The target is the PTS system lactose-specific IIa component from Coriobacteriales.

Target sequence: MTAEDLEALQLTCFEIIGYVGAAKSSYVGSIAKAKEGDFEGAESLIREGDDNYNRGHSVHMKLLQADAAGDRDPVAPLILLHAEDQMASAETVKILATNLIAVYQELKELQKS

Starting nanobody, numbered sequentially along the chain: EVQLVESGGGLVQPGGSLTLSCAASGFTISSYIMAWYRQAPGKKRELVAGIGSKGSTKYADSVKGRFTISRDNAKNSVYLQMNSLRAEDTAVYYCAALDLDEGSPEYGRFYWGQGTLVTVSS

Here is the predicted structure of the unmutated complex.
Amino acid sequence: MTAEDLEALQLTCFEIIGYVGAAKSSYVGSIAKAKEGDFEGAESLIREGDDNYNRGHSVHMKLLQADAAGDRDPVAPLILLHAEDQMASAETVKILATNLIAVYQELKELQKS
Amino acid sequence: EVQLVESGGGLVQPGGSLTLSCAASGFTISSYIMAWYRQAPGKKRELVAGIGSKGSTKYADSVKGRFTISRDNAKNSVYLQMNSLRAEDTAVYYCAALDLDEGSPEYGRFYWGQGTLVTVSS
């Protein structure tokens, strides 16, 4: 692997991390919207998060495709491991956010009685 | 305290040019990947340009040939030269940084600036 190839891989990892980080931020923000009673805003932030996550995932899929085709050296620098950890982190945060939104919806319904 | 402060946004005519600046404080950018993202009203935040610590660059297809990212490590700053601006370039532009210190137990920390507004309007 050349120094140029390594820096190109680092930039690709940066792109993944940026997109899934933006996704995670949207998912966290959705919880705050639900706490305020703004469930339409919460759902909008979930959709925004999903769009960003899918962009990061698409970039990551290109790396997987290049590996499967033998088009890159089989090297995993730590920043690639970090990118994959951030993808998993965003997935986990989404699960928690959607469940917390549901809890706030139920609390709002109980308060209507 | 780590901060990224964008400047240089404003109102510009189609076909015009602007230079955005991002000044970093609380860290030195020399070992960081730096990038510009943008978010138009009602749209997703998207990568515009990235620059590696050794100067390699990456651009969104929609800005290739029109935008140039650069870094000045001595001034601890990153720039985005935007030429041939179009209405669809109207957005809030955000500076971003990623720590490449592989020995860090916190992994690569990702930092965002607060954004600077660019409006392209006839």
């Amino acid at each position: 692997m050349t120094a140029e190839d390594l820096e190109a891989l680092q930039l690709t990892c940066f792109e993944i991390i940026g997109y899934v980080g933006a996704a995670k931020s949207s998912y966290v923000g959705s919880i705050a919207k639900a706490k305020e009673g703004d469930f339409e805003g919460a759902e909008s932030l979930i959709r925004e998060g999903d769009d960003n996550y899918n962009r990061g995932h698409s970039v990551h899929m290109k790396l997987l495709q290049a590996d499967a085709a033998g088009d890159r050296d089989p090297v995993a620098p730590l920043i690639l491991l970090h990118a994959e950890d951030q993808m998993a982190s965003a997935e986990t945060v989404k699960i928690l956010a959607t469940n917390l939104i549901a809890v706030y919806q139920e609390l709002k319904e109980l308060q209507k009685s | 305290e780590v901060q990224l402060v964008e400047s240089g946004g404003g109102l510009v005519q189609p076909g015009g040019s602007l230079t955005l600046s991002c000044a970093a404080s609380g860290f030195t950018i020399s070992s960081y990947i730096m990038a510009w993202y943008r978010q138009a009203p009602g749209k997703k935040r998207e990568l515009v340009a990235g620059i590696g610590s050794k100067g390699s660059t990456k651009y969104a297809d929609s800005v290739k040939g029109r935008f140039t990212i650069s870094r000045d490590n001595a001034k601890n700053s990153v720039y985005l030269q935007m030429n041939s601006l179009r209405a669809e370039d109207t957005a809030v532009y955000y500076c971003a940084a990623l720590d490449l210190d592989e020995g860090s137990p916190e992994y690569g920390r990702f930092y965002w600036g607060q954004g600077t507004l660019v409006t392209v309007s006839s």

Every structure and every gain or loss in binding below is a computational prediction, with no measurement to confirm it.

The first mutant puts histidine in place of Ser53 in the binder's CDR2. The starting design, which serves as the baseline, cannot be placed reliably on the target, so its residues have no assignable contacts. The mutant ranks worse. Its placement is also uncertain, leaving no way to tell whether the larger ring gets in the way.

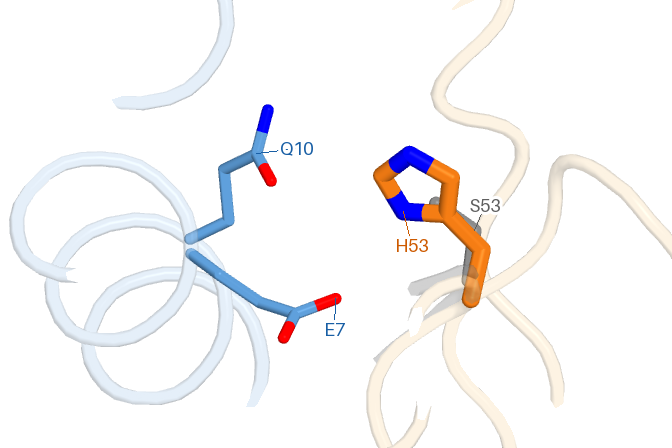
Histidine in place of Ser53, with the old side chain gray, the new one orange, and target residues Glu7 and Gln10 blue. The close-ups each come from a single predicted structure, whose polar contacts are dashed; some don't hold up in repeat predictions, and the text doesn't count them.

Aspartate in place of Ile51, also in CDR2, is disfavored by the calculation. No dependable binding mode emerges. This position usually points into a nanobody's core, so burying a charge there may unsettle the base of the loop.

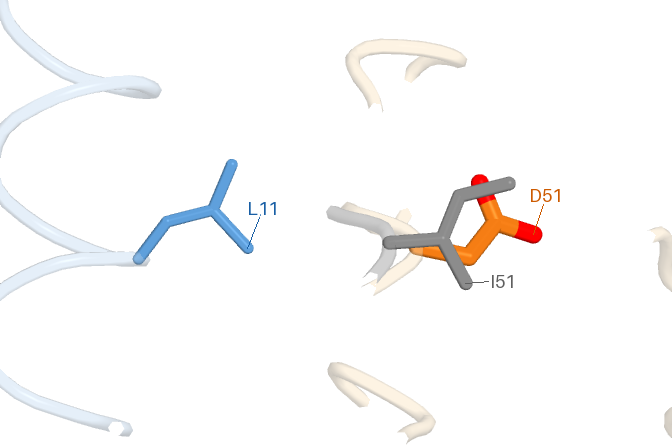
Aspartate in place of Ile51, shown with target Leu11.

With leucine in place of Met34 in CDR1, the design ranks about level with the baseline, and the substitution is not kept. Leu34 only grazes target Phe14. A conservative exchange with so little contact plausibly has little to offer the interface.

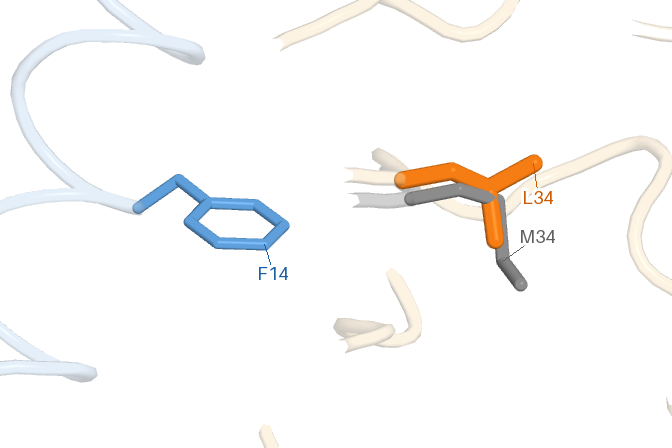
Leucine in place of Met34, shown with target Phe14.

In CDR3, leucine in place of Tyr107 removes an aromatic ring and its hydroxyl while keeping a hydrophobic side chain. This mutant ranks worse, and the modelled complex is too uncertain to say why.

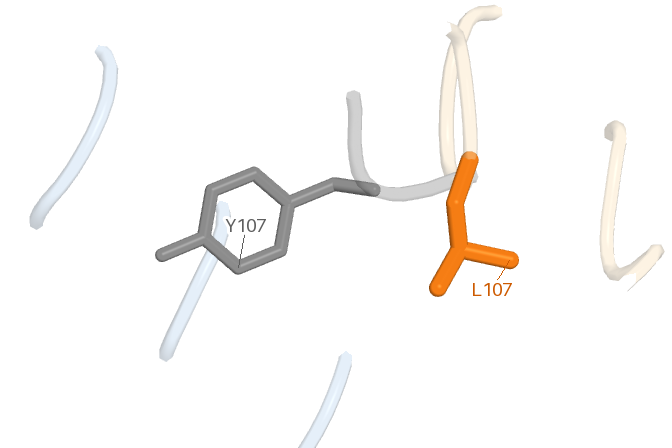
Leucine in place of Tyr107, with the old binder superimposed on the new pose.

The next mutant combines serine in place of Glu102 with histidine in place of Tyr107, both in CDR3. The calculation disfavors the pair. The loop gives up a negative charge and takes a smaller, more polar ring, but there are no reliable contacts to inspect and the two effects cannot be separated.

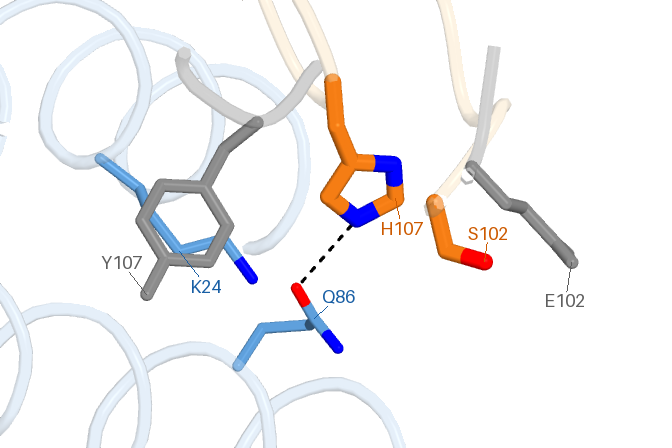
Histidine in place of Tyr107 and serine in place of Glu102, with the old binder overlaid on the new pose and target Lys24 and Gln86 drawn.

Alanine in place of Leu98 cuts a CDR3 side chain back to a methyl group. It ranks worse. Loss of useful hydrophobic surface is a reasonable guess, although the binder still has no settled position on the target.

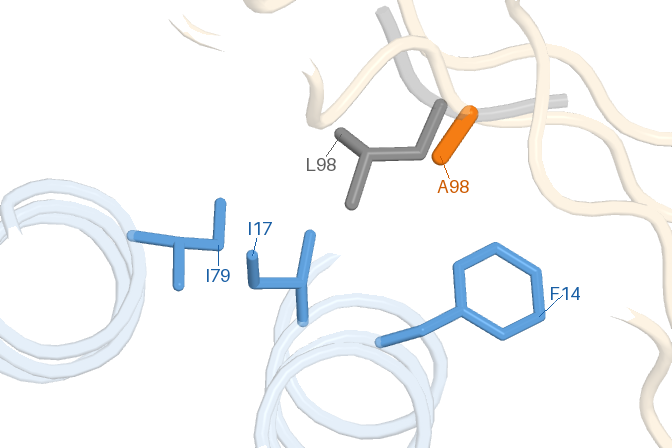
Alanine in place of Leu98, shown with target Phe14, Ile17 and Ile79.

Asparagine in place of Gly108 adds a polar amide to CDR3, and the result is disfavored. With no trustworthy pose, this mutant alone cannot distinguish a need for glycine from a poor match for asparagine.

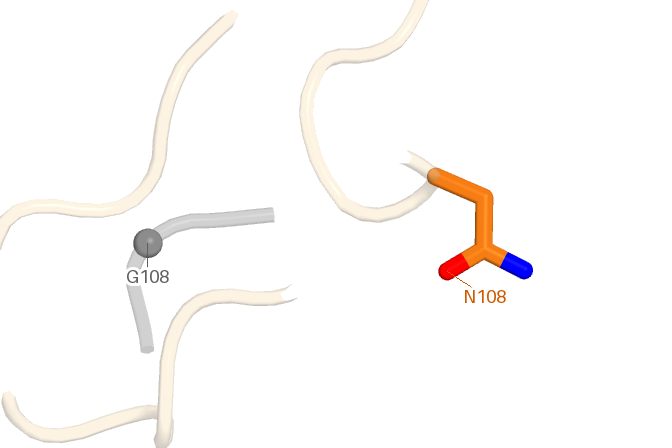
Asparagine in place of Gly108, with the old binder superimposed on the new pose.

Arginine in place of Tyr107 brings a long, positively charged side chain into CDR3. The mutant ranks worse and its binding mode stays unresolved. Since the leucine and histidine mutants also fall behind, the position may prefer tyrosine's broad ring, though histidine comes with a second substitution.

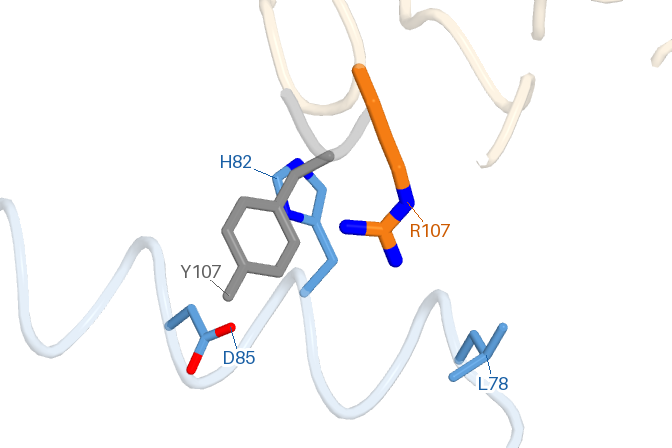
Arginine in place of Tyr107, shown with target Leu78, His82 and Asp85.

Two small binder residues grow together in the next mutant: phenylalanine in place of Gly50 in CDR2 and leucine in place of Ala96 in CDR3. The calculation disfavors this combination. Extra bulk at the loop bases could crowd neighboring side chains, but no credible complex is available to check that.

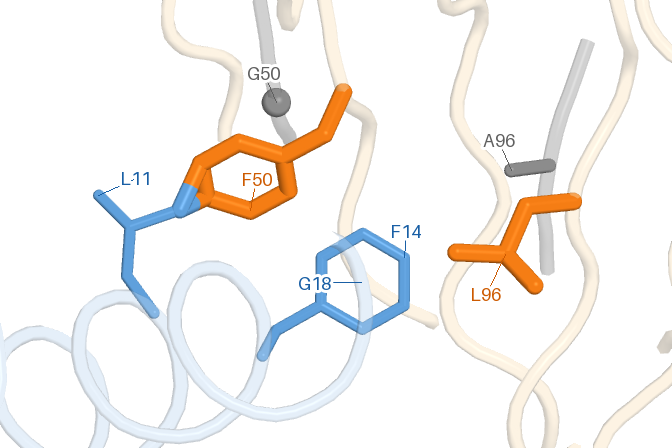
Phenylalanine in place of Gly50 and leucine in place of Ala96, shown with target Leu11, Phe14 and Gly18.

Leucine in place of Ile33 in CDR1 keeps the side chain's size and moves its branch one carbon farther from the backbone. This mutant ranks far better and becomes the baseline. The binder now has a well-defined pose, with Leu33 lying against Gln10 and Phe14, one turn apart on a target helix. The two side chains are isomers, so shape is the likely explanation: leucine may fit against the target's aromatic ring in a way that beta-branched isoleucine cannot.

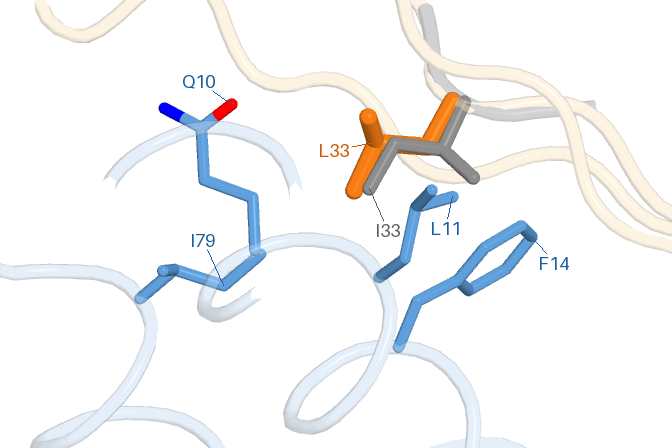
Leucine in place of Ile33, shown with target Gln10, Leu11, Phe14 and Ile79.

On this baseline, CDR3 receives isoleucine in place of Ala97 and tryptophan in place of Phe110. Ala97 makes only glancing contact with target Phe14, while Phe110 covers target Phe14, Ile17 and Gly18. The pair ranks far worse, and the defined pose is lost. A glycine leaves a shallow patch on a helix where a ring can lie close, so the fit may already be too snug for added bulk. Either substitution could be responsible.

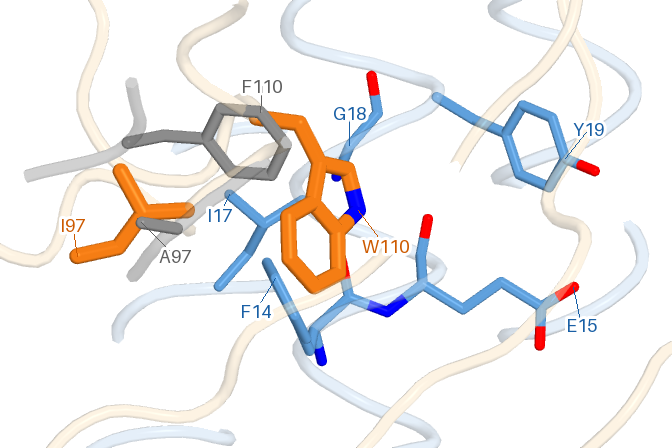
Tryptophan in place of Phe110 and isoleucine in place of Ala97, overlaid on the earlier design's pose with target Phe14, Ile17 and Gly18 among the residues drawn.

Next comes aspartate in place of Gly52, a CDR2 residue just within reach of target Glu7 and Leu11. It is strongly disfavored, and the binder can no longer be placed with confidence. A carboxylate would probably suit neither neighbor, since one shares its charge and the other is hydrophobic. There may also be little room for a side chain.

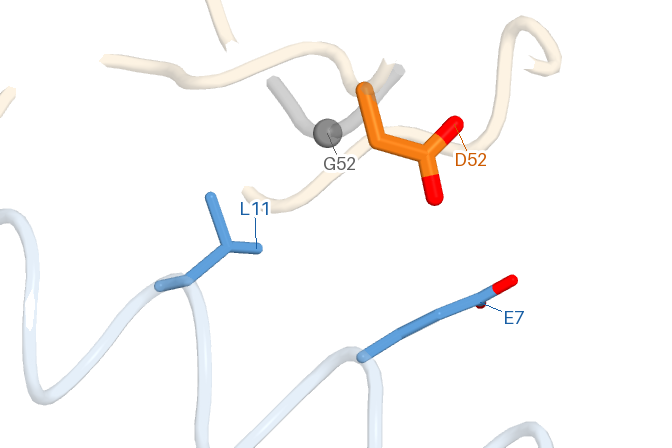
Aspartate in place of Gly52, shown with target Glu7 and Leu11.

Another double mutant has tyrosine in place of Gly55 in CDR2 and phenylalanine in place of Leu98 in CDR3. In the baseline, Gly55 brushes target Glu7, and Leu98 sits against target Phe14, Ile17 and Ile79. The ranking is essentially unchanged, so neither is carried forward.

Tyr55 lies along target Ala3, Glu4 and Glu7, with a backbone hydrogen bond to Glu7, and Phe98 adds target His82 to leucine's partners. Elsewhere, binder Leu47 gains contact with target Tyr19, and binder Ser53 a hydrogen bond to target Glu7. However, hydrogen bonds disappear between binder Ser56 and that glutamate, and between the backbone of binder Arg45 and target Arg55. The gains and losses may simply cancel.

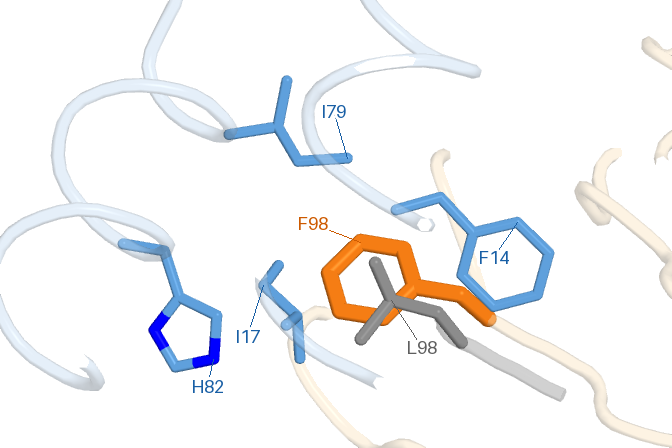
Phenylalanine in place of Leu98, shown with target Phe14, Ile17, Ile79 and His82.

Glutamate in place of Ser56 and histidine in place of Lys58 together make CDR2 more negative. Ser56 rests on target Glu7 and hydrogen-bonds to it through both backbone and side chain. Lys58 lies across target Leu11 and forms a salt bridge with target Glu15. This mutant ranks far worse and has no reliable pose. Adding an acid while removing a positive charge probably suits this glutamate-rich helix poorly, though each substitution's share is unknown.

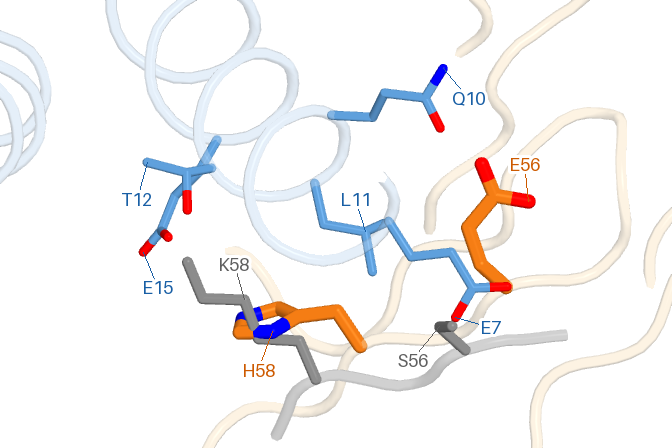
Glutamate in place of Ser56 and histidine in place of Lys58, shown with target Glu7, Gln10, Leu11, Thr12 and Glu15.

Lysine in place of Ser56 is then paired with methionine in place of Leu98. These replace the serine bonded to target Glu7 and the leucine touching target Phe14, Ile17 and Ile79. The calculation favors the pair, and both join Leu33 in the baseline.

Lys56 keeps the backbone hydrogen bond to target Glu7, stretches along target Glu4, Glu7, Ala8 and Leu11, and forms a salt bridge with Glu4. Met98 retains leucine's partners, while binder Lys44 loses its salt bridge to target Asp51. The contacts suggest that lysine's reach and charge help, but neither substitution is tested alone, and flexible methionine could also contribute.

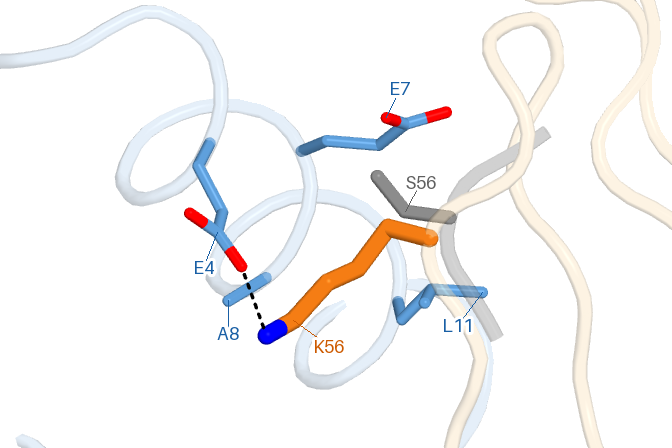
Lysine in place of Ser56, shown with target Glu4, Glu7, Ala8 and Leu11.

Leucine in place of Lys58 changes the CDR2 residue that covers target Leu11 and pairs with target Glu15. The mutant is heavily disfavored, and its placement becomes uncertain. Leucine could offer hydrophobic contact but cannot form the salt bridge. Together with the earlier mutant carrying a mostly neutral histidine here, this suggests that the positive charge matters.

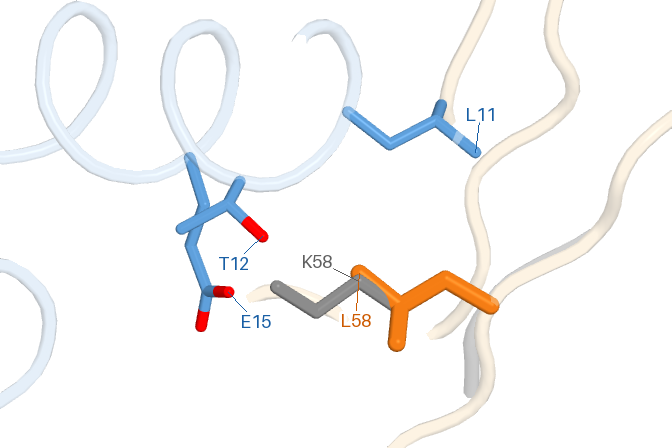
Leucine in place of Lys58, shown with target Leu11, Thr12 and Glu15.

Tryptophan in place of Met98 enlarges the CDR3 side chain nestled against target Phe14, Ile17 and Ile79. It ranks far worse, with no dependable pose remaining. The patch seems to have a preferred size range: alanine may be too small, leucine, methionine and phenylalanine appear to fit, and the rigid indole is probably too large.

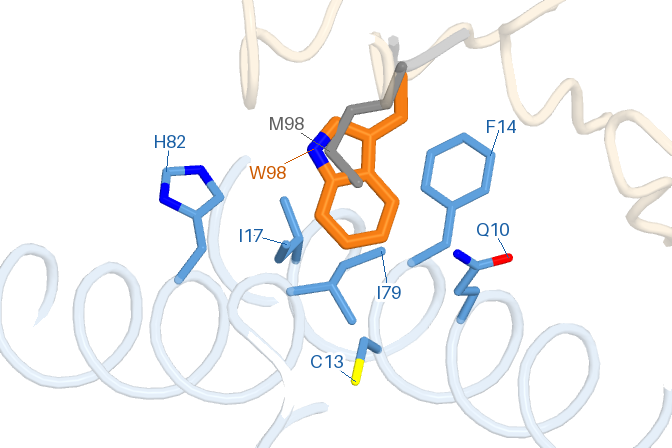
Tryptophan in place of Met98, with target residues including Phe14, Ile17, Ile79 and His82.

Leucine in place of Gly108 adds a side chain where CDR3 meets target His82 through a backbone hydrogen bond. This mutant ranks better and is kept. Leu108 preserves that bond and adds packing against target Ile79 and His82. In exchange, binder Leu100 loses contact with target Ile79, binder Glu102 leaves target Leu78, and binder Tyr107 gives up a hydrogen bond to the backbone of target Ile79.

The new packing apparently outweighs those losses. Asparagine's poorer showing here would fit a preference for a nonpolar side chain, although that comparison comes from the starting design.

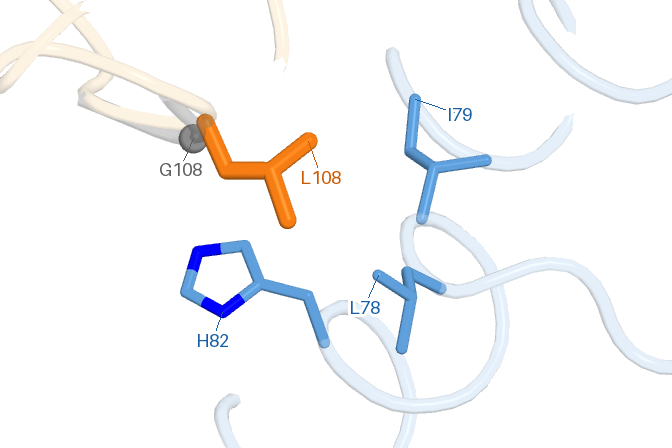
Leucine in place of Gly108, shown with target Leu78, Ile79 and His82.

The best design overall carries Leu33, Lys56, Met98 and Leu108. It ranks far better than the start, and its interface is predicted with confidence.

Its sequence: EVQLVESGGGLVQPGGSLTLSCAASGFTISSYLMAWYRQAPGKKRELVAGIGSKGKTKYADSVKGRFTISRDNAKNSVYLQMNSLRAEDTAVYYCAAMDLDEGSPEYLRFYWGQGTLVTVSS

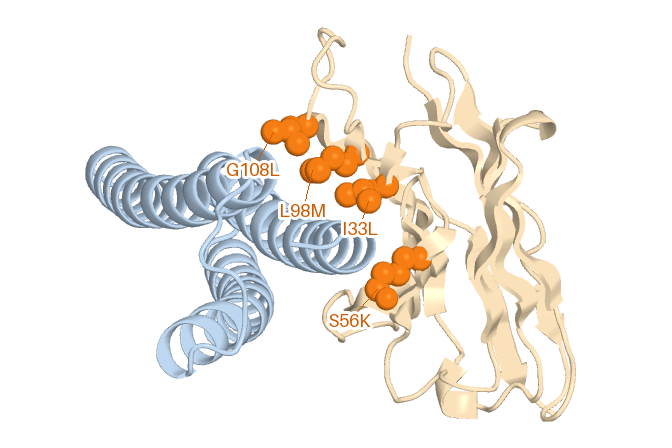
The whole final complex, with the target pale blue, the binder pale orange, and side chains that differ from the start as orange spheres.

The predictions favor a binder that covers the target's hydrophobic patch around Phe14, Ile17 and Ile79 with closely fitting nonpolar side chains. On the binder, that means leucine at 33, the clearest single gain, a medium-sized residue such as methionine at 98, and phenylalanine at 110 over target Gly18. Leucine at 108 extends the coverage to target His82, and tyrosine at 107, resting on target Leu78, is best retained.

Along the acidic stretch of the target helix, the calculation prefers long, positive side chains in CDR2. Lysines at 56 and 58 pair with target Glu4 and Glu15 while both lie against target Leu11, and the backbone of binder residues 53 to 56 hydrogen-bonds to target Glu7. The modelled interface also includes untested framework positions: binder Tyr37 and Leu47 meet target Tyr19, binder Glu46 pairs with target Arg55, and binder Trp112 touches target Gly18.

The predictions argue against putting acids in CDR2, removing the charge at binder position 58, using isoleucine at 33 or asparagine at 108, and going as small as alanine or as large as tryptophan at 98. Enlarging 50 and 96 together, or 97 and 110 together, is also disfavored. Extra contacts alone do not ensure a better rank, so favor side chains that match the shape of the hydrophobic patch and complement the charge of the glutamates beside it.